Client: The target is the DUF4142 domain-containing protein, with this sequence: MNRFAPLLLATSLGLLAACHSGMSNRDYLHENVASWNGTVSMVEQWTNGPNGESFHASLQDGKSMQQHRFGLKNAHKEIADRLVFVQQFTHGKDADALHQNLLDSLKSTEHMFAVMEQLAALPDGYSEEQVTPLLQTLDEAVTRMDEDMQTLSDAQDAFAKAHRIHLQTTG
The starting binder is a nanobody, with both chains numbered sequentially: EVKLVESGGGLVQPGGSLRLSCAASGSVIPLYSMGWYRQTPGKQRDLVADISISDRTNYGDSVKGRFTISRDNTKNTVYLQMNSLKPEDTAVYYCYGRIFGAEPYWGQGTQVTVSS

Co-folded model of the target and the binder:
């Protein structure tokens, strides 16, 4: 359940309102992590999961790339919408860098899906000359996304430790 | 069906050089990444080097500075220049390659032996 209920209760404390505008460090970190974990799940479906396997098979066969257009368009739109949603998060000064890291990770993920969508527009029988520049662009996009993911993961852990916030671990 | 064929292995003296090649066939597209792992008996395969379709490289710590990986996308071929070879470089060297996100394809391996 989203915990972004109206923050109007904080306005009754004028001193706090003047110095503090946003979610607590604990609440922000939880929303930051939740927003990113949902994104990772979608990325994994298109890189390591059944969608990714089907996408790779089409690339290998040189045909049927266009069957992936709808799914990739939806994935691209979902990340773009998440980016808009996350941009509206309010946070304290201590979370400035962590917030920027989340935004950067979402932007690089959006770009990766945009490039995959371009690959899905290739006509059957595309040539090596048509596909290779797009694959090189995809490689660069995935590399940037992986770097941003690592930076964000490290920043989340450091923020949790600095503020004594428990992160729920996976498995 | 993608197939990887290695060449260039053999016996060399310490301090010598070898150049390994690996050609991929059966793919309409250049492989997204290509590289080399090596394995000694009883151990897991260790990364030697890999290179992306954009020529981004990654090296294992023990070979950095001595080995150089490169690729020719038009031939779908990866090369490993191995200089300043040491006895501990003795292993079976496996070429690998992959399409974006898929499981790797592996070559059959080529023996490199560094000994006096």
């Amino acid at each position: 359940m989203n915990r972004f209920a109206p923050l109007l209760l904080a306005t009754s404390l004028g001193l706090l309102a003047a110095c503090h505008s946003g979610m607590s460090n604990r609440d922000y970190l939880h929303e930051n992590v939740a927003s990113w974990n949902g994104t990772v799940s979608m990325v994994e479906q298109w890189t390591n999961g059944p969608n990714g396997e089907s996408f790779h098979a089409s690339l290998q066969d040189g045909k049927s790339m266009q069957q992936h257009r709808f799914g990739l368009k939806n994935a691209h739109k979902e990340i773009a919408d998440r980016l808009v949603f996350v941009q509206q998060f309010t946070h304290g000064k201590d979370a400035d860098a962590l917030h920027q890291n989340l935004l950067d990770s979402l932007k690089s993920t959006e770009h990766m899906f945009a490039v995959m969508e371009q690959l899905a527009a290739l006509p059957d029988g595309y040539s090596e000359e048509q596909v290779t520049p797009l694959l090189q662009t995809l490689d660069e996009a995935v590399t940037r996304m992986d770097e941003d993911m690592q930076t964000l993961s490290d920043a989340q852990d450091a923020f949790a430790k600095a503020h004594r916030i428990h992160l729920q671990t996976t498995g | 069906e993608v197939k990887l064929v290695e060449s260039g292995g053999g016996l060399v003296q310490p301090g010598g050089s070898l150049r390994l090649s690996c050609a991929a066939s059966g793919s309409v597209i250049p492989l997204y990444s290509m590289g080399w792992y090596r394995q000694t008996p009883g151990k897991q395969r260790d990364l030697v080097a890999d290179i992306s379709i954009s020529d981004r490289t990654n090296y294992g710590d023990s070979v950095k500075g001595r080995f150089t990986i490169s690729r020719d996308n038009t031939k779908n071929t990866v090369y490993l220049q191995m200089n300043s070879l040491k006895p501990e470089d003795t292993a079976v060297y496996y070429c690998y390659g992959r399409i974006f996100g898929a499981e790797p394809y592996w070559g059959q391996g080529t023996q490199v032996t560094v000994s006096s």
All structures and all shifts in binding discussed here come from computation, not from experiment.

Client: The first step is Ser52→Trp + Ile53→Phe, both in the nanobody's second binding loop, CDR2. Relative to the running best, here the starting design, is the variant a tighter or a looser binder?

Consultant: Looser, by prediction. In the starting design, Ser52 hydrogen-bonds to target Asp139, while Ile53 lies against target Leu135, Gln136 and Asp139. The variant's modelled pose is too uncertain to show what replaces those contacts. Both new side chains are much bulkier, so crowding is a reasonable inference, but the pair can't be separated. The starting design stays.

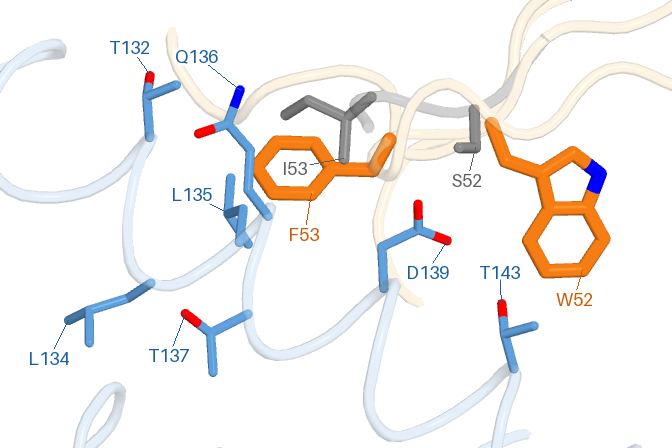
Binder substitutions Ser52→Trp and Ile53→Phe laid onto the earlier design's pose, with old side chains in gray, new ones in orange, and target residues including Leu135, Gln136 and Asp139 in blue. In every panel, a dashed line is a polar contact in that particular model; the text counts only contacts that most of the models share.

Client: Next is Phe100→Leu + Gly101→Ser, in the third loop, CDR3. Does the binder hold the target more or less avidly?

Consultant: Apparently neither; predicted binding looks unchanged. Phe100 touches target Thr47, His56, Met116, Leu138 and Val142, and its backbone hydrogen-bonds to His56. Leu100 keeps only a contact with His56. Gly101 had little contact to lose, and Ser101 makes no steady one. Ser54 gains a contact with target Glu140, but the contacts don't really explain why so much loss costs nothing. The starting design is kept.

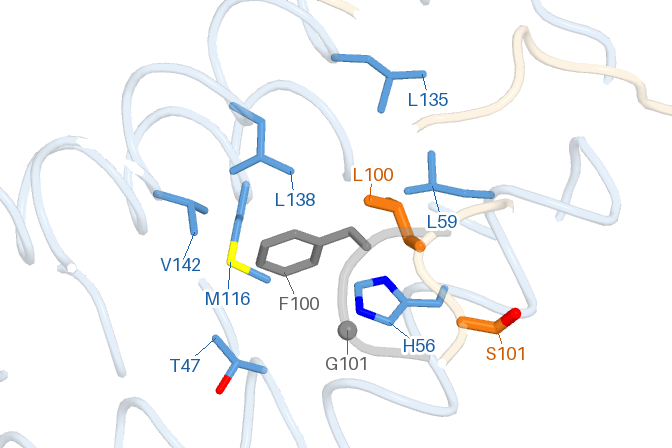
Binder substitutions Phe100→Leu and Gly101→Ser near target Thr47, His56, Met116, Leu138 and Val142.

Client: Then Pro30→Gly + Phe100→Met, which pairs a CDR1 change with a CDR3 one. How does that change affinity?

Consultant: It probably lowers it. Pro30 rests against target Glu128 and Thr132, and Phe100 fills the CDR3 contacts just described. No reliable new pose emerges for either replacement. Glycine has no side chain to cover Glu128 and Thr132, which may contribute, but the two effects are not separated. The variant is dropped.

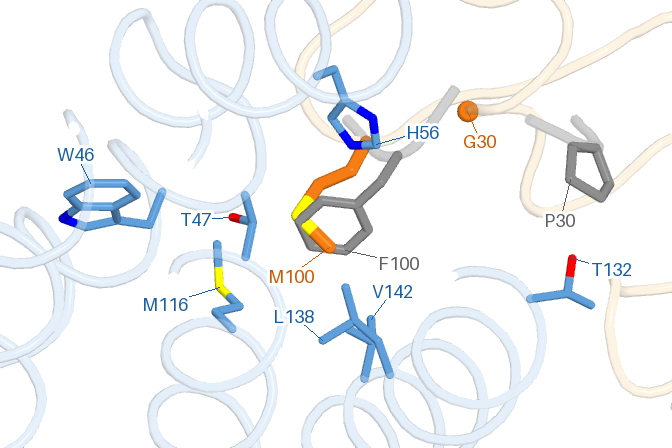
Binder substitutions Pro30→Gly and Phe100→Met, with target Thr47, His56, Met116 and Thr132 among the residues drawn.

Client: Is Ser52→Tyr + Phe100→Met favourable or unfavourable for binding?

Consultant: Unfavourable, according to the prediction. Ser52's hydrogen bond to target Asp139 and Phe100's broad contacts are both put at risk, and the new arrangement can't be read with confidence. As with Trp52, a large ring replaces a small serine, so crowding may again be involved. Met100 could equally share the blame. The starting design remains the running best.

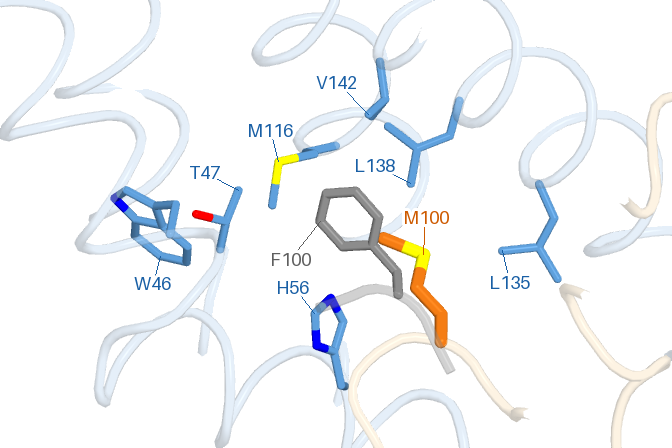
Binder substitution Phe100→Met beside target Trp46, Thr47, His56, Met116 and Leu138.

Client: Now a single substitution, Pro30→Leu. Should I expect it to boost binding?

Consultant: No, expect a decline. Because nothing else changes, this predicted loss belongs to position 30. Proline sits against target Glu128 and Thr132; where leucine settles is unclear. Leucine is also hydrophobic, so lost greasiness is not the obvious cause. Proline's rigidity may matter, since leucine and glycine both lack it. Pro30 stays.

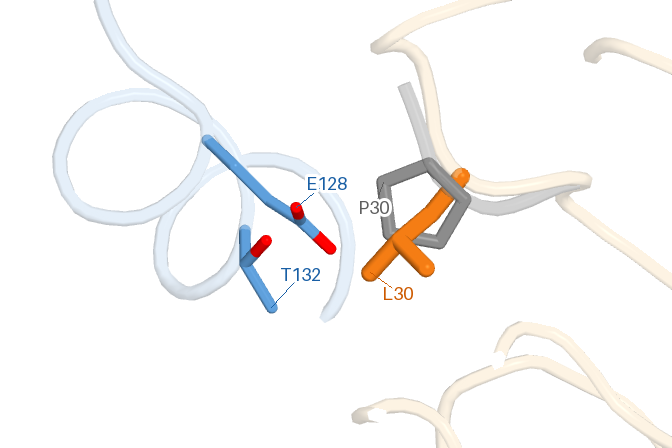
Binder substitution Pro30→Leu near target Glu128 and Thr132.

Client: Back in CDR2, take Ile53→Phe + Ser54→Asp. Tighter or looser than the running best?

Consultant: Looser, the model suggests. Ser54 is well used in the starting design: its side chain hydrogen-bonds to the backbone of target Gln136 and to Asp139, and its own backbone also bonds to Asp139. The variant's contacts can't be read reliably. Aspartate would bring negative charge close to the target's own Asp139, so repulsion is a plausible inference. Phe53 changes too, so the cause remains shared. Neither substitution is kept.

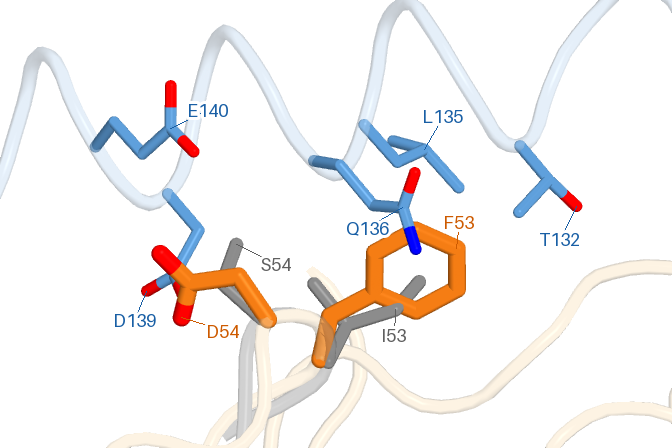
Binder substitutions Ile53→Phe and Ser54→Asp laid onto the earlier design's pose, near target Leu135, Gln136, Asp139 and Glu140.

Client: Next, Gly101→Phe alone, in CDR3. Does the binder hold the target more or less avidly?

Consultant: More avidly, it seems, and by a large predicted margin. Gly101 makes only slight contact with target Thr47, Asn48 and His56, whereas Phe101 lies firmly against Thr47 and Val142. There is a price: Ile99 loses its contact with His56, and Phe100 loses its backbone hydrogen bond to His56 and its contact with Val142. The likely reason for the gain is the hydrophobic surface that the new ring buries. Phe101 is carried forward.

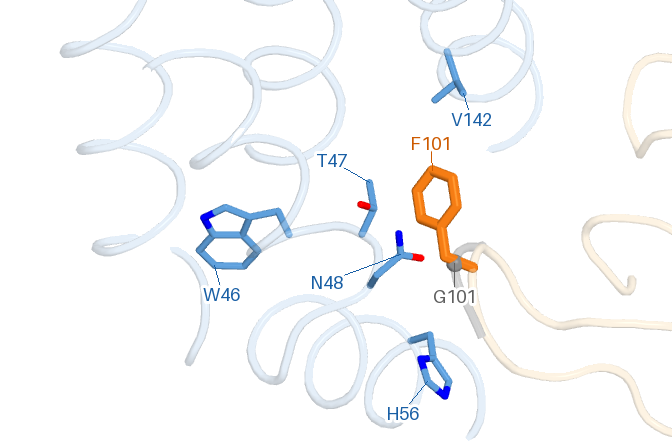
Binder substitution Gly101→Phe near target Thr47, Asn48, His56 and Val142.

Client: With Phe101 in place, the next step is Tyr32→Phe + Ile53→Arg. How does it change affinity?

Consultant: It probably lowers it a great deal. Tyr32, in CDR1, hydrogen-bonds to target Asp139 and rests against it. Ile53 touches Leu135, Gln136 and Asp139, with a backbone hydrogen bond to Gln136. The new pose is not dependable. Swapping a greasy isoleucine for a long, charged arginine beside Leu135 is a plausible problem, but Phe32 arrives at the same time. The Phe101 design stays.

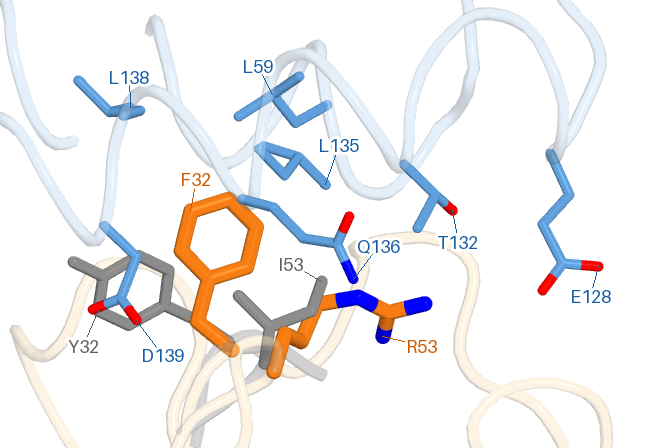
Binder substitutions Tyr32→Phe and Ile53→Arg laid onto the earlier design's pose, near target Leu135, Gln136, Leu138 and Asp139.

Client: Is Tyr32→Phe + Phe100→Trp favourable or unfavourable?

Consultant: Favourable, by prediction. Phe32 gives up the hydrogen bond to target Asp139 but still lies against Leu138 and Asp139. Phe100 had been touching only Leu138; Trp100 reaches Gly52, Phe55, His56, Met116 and Leu138, and its side chain hydrogen-bonds to the backbone of Trp46. Ile99 and Tyr105 also gain contacts with His56. Tryptophan's larger aromatic surface probably helps, though the pair is untested separately. Both substitutions join the running best.

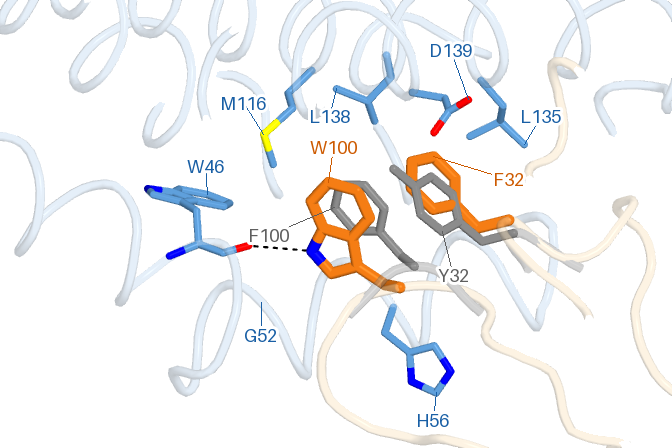
Binder substitutions Tyr32→Phe and Phe100→Trp, with target Trp46, Gly52, His56, Met116, Leu138 and Asp139 among the residues drawn.

Client: Should I expect Ile29→Thr + Ala102→Gly to boost binding?

Consultant: Yes, a large boost is predicted. Ile29, in CDR1, touches target Leu59, Val131 and Leu135. Thr29 keeps the first two and adds side-chain hydrogen bonds to Leu59's backbone and to Tyr126. Nearby, the backbones of Gly26 and Val28 now bond to Gln60, and Ser27 touches it. Position 102 has only slight contact before and after, while Arg56 loses its contact with Thr143. Threonine's polarity is a likely contributor, but Gly102's share is unknown. Both are carried forward.

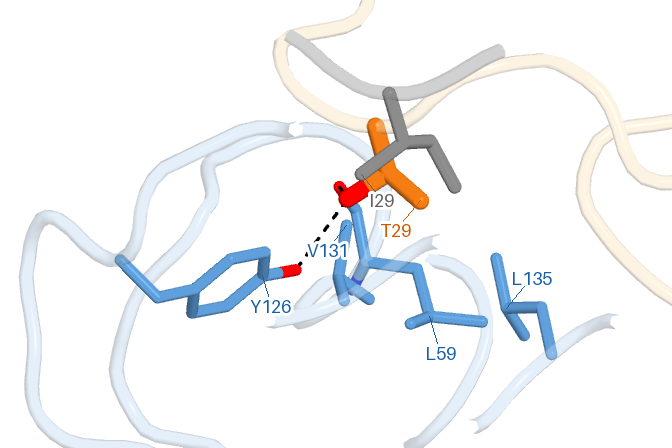
Binder substitution Ile29→Thr near target Leu59, Tyr126, Val131 and Leu135.

Client: Now Val28→Asn + Ile53→Leu. Tighter or looser than this new running best?

Consultant: Looser, as modelled. Asn28 keeps the backbone bond to target Gln60 and adds side-chain hydrogen bonds to the backbone of Gln60 and Asp61, but leaves Gly62. Leu53 keeps Leu135 and Gln136 while losing Thr132, Asp139 and the backbone bond to Gln136. Some neighbours gain contacts and others lose them. Leucine's different shape may fit less well, though the pair leaves that open. The running best is unchanged.

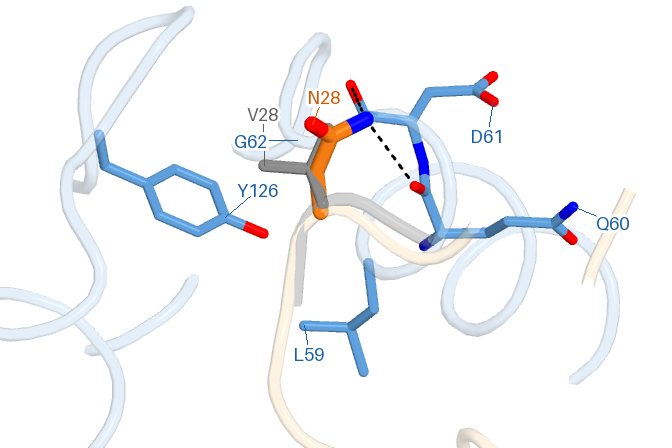
Binder substitution Val28→Asn near target Leu59, Gln60, Asp61 and Gly62.

Client: And Thr29→Leu + Trp100→Phe: more or less avid?

Consultant: Far less avid, it seems. Leu29 touches target Leu59, Tyr126 and Val131 but loses both of threonine's hydrogen bonds. Phe100 still meets Phe55, His56, Met116 and Leu138, yet gives up the bond to Trp46's backbone and contacts with Thr47, Gly52 and Leu59. Lost polarity at 29 and a smaller ring at 100 both fit the predicted drop; their shares are unknown. Thr29 and Trp100 stay.

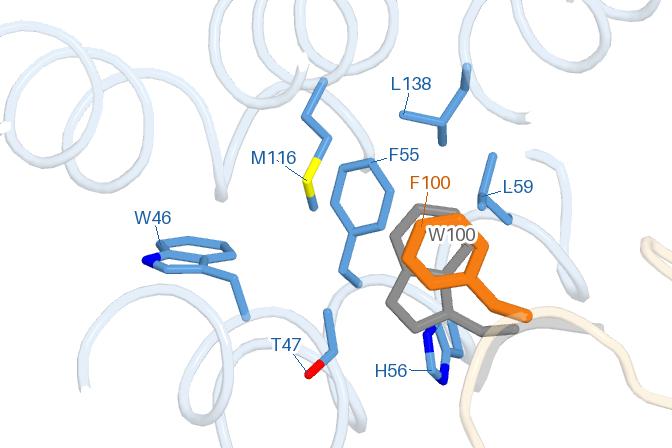
Binder substitution Trp100→Phe near target Trp46, Thr47, Phe55, His56 and Leu138.

Client: How does Gly26→Leu + Phe32→His, both around CDR1, change affinity?

Consultant: It probably lowers it sharply. Gly26 loses its backbone hydrogen bond to target Gln60, and Leu26 hardly contacts that residue. Val28's backbone bond to Gln60 goes as well. His32 gains a hydrogen bond to Asp139 but leaves Leu135 and Leu138. Histidine is more polar than phenylalanine, so it may suit those leucines less, although Leu26 could account for much of the loss. The variant is set aside.

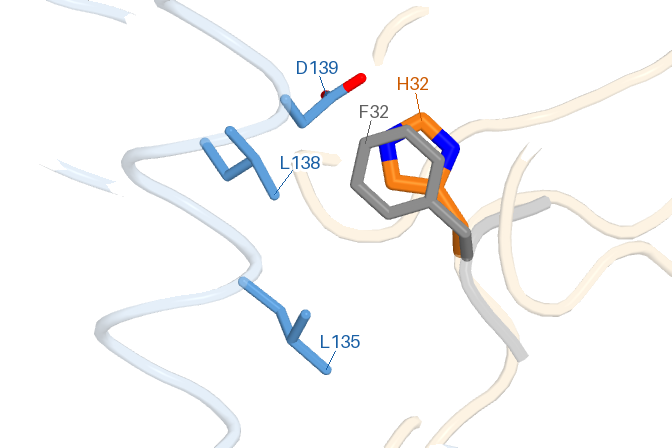
Binder substitution Phe32→His near target Leu135, Leu138 and Asp139.

Client: Is Thr29→Ile + Trp100→Phe favourable or unfavourable?

Consultant: Unfavourable, with a large predicted loss. Ile29 touches target Leu59, Tyr126, Val131 and Leu135, but threonine's hydrogen bonds disappear. Phe100 again loses the link to Trp46's backbone and contacts with Thr47, Gly52 and Leu59. Gly26's backbone bond to Gln60 is lost too. Extra greasy contact at 29 evidently doesn't compensate in the model, though the pair still hides each share. The running best holds.

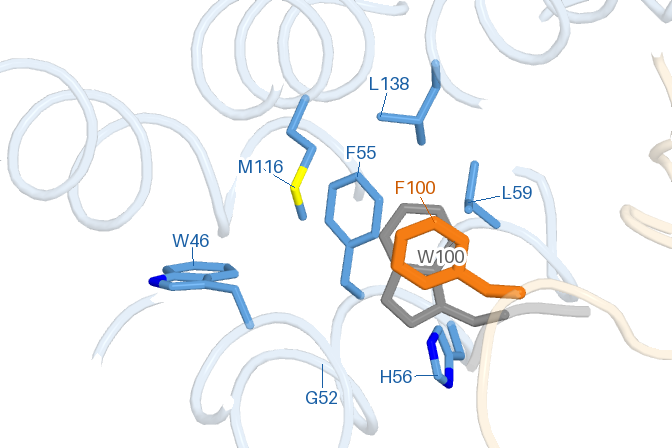
Binder substitution Trp100→Phe near target Trp46, Gly52, Phe55, His56 and Leu59.

Client: Should I expect Val28→Ser, on its own, to boost binding?

Consultant: No, expect no real change. Ser28 keeps the backbone bond to target Gln60 and adds side-chain hydrogen bonds to the backbone of Gln60 and Asp61. It loses valine's contacts with Asp61 and Gly62, and Ser27 leaves Gln60. New polar contacts may simply offset the lost ones. Val28 is retained.

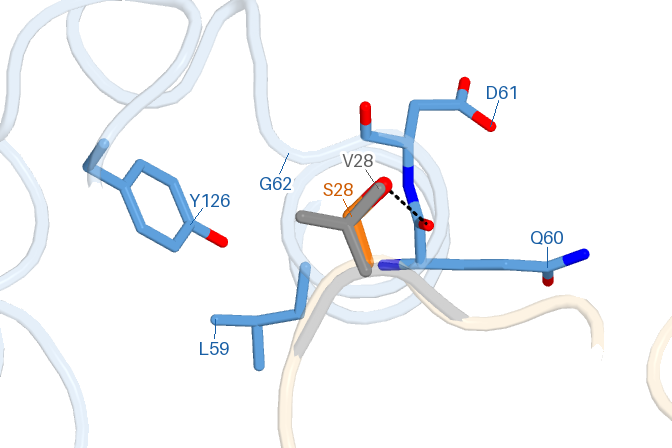
Binder substitution Val28→Ser near target Gln60, Asp61 and Gly62.

Client: Which design is best overall, and what does this target want from a binder?

Consultant: The best is the running best from the Ile29→Thr + Ala102→Gly step, which also carries Tyr32→Phe, Phe100→Trp and Gly101→Phe. It is predicted to bind far more strongly than the start: EVKLVESGGGLVQPGGSLRLSCAASGSVTPLFSMGWYRQTPGKQRDLVADISISDRTNYGDSVKGRFTISRDNTKNTVYLQMNSLKPEDTAVYYCYGRIWFGEPYWGQGTQVTVSS

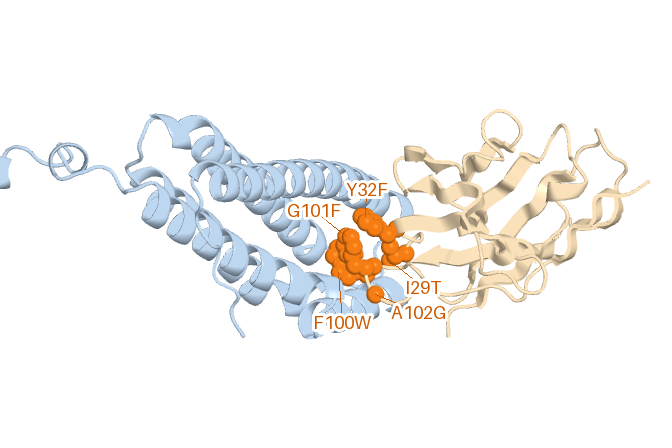
The whole final complex, with the target in pale blue, the binder in pale orange, and the side chains that differ from the start as orange spheres.

Consultant: The predictions favor aromatic side chains in CDR3. Phe101 has the clearest support, because it was tested alone. Trp100 looks valuable across target Trp46 to Leu59, Met116 and Leu138, but it was always changed with a partner.

In CDR1, they favor a small polar threonine at 29, proline at 30 and phenylalanine at 32, with the evidence for 29 and 32 coming only from pairs. Position 28 tolerates valine or serine. Glycine at 26 is the safer choice, though leucine there was tried only in a pair.

In CDR2, keep Ser52, Ile53 and Ser54, which meet Leu135, Gln136 and Asp139. Arg56, never varied, is modelled in a salt bridge with Asp139. Avoid bulky rings at 52, replacements for isoleucine at 53, and negative charge at 54; those cautions also rest on paired substitutions.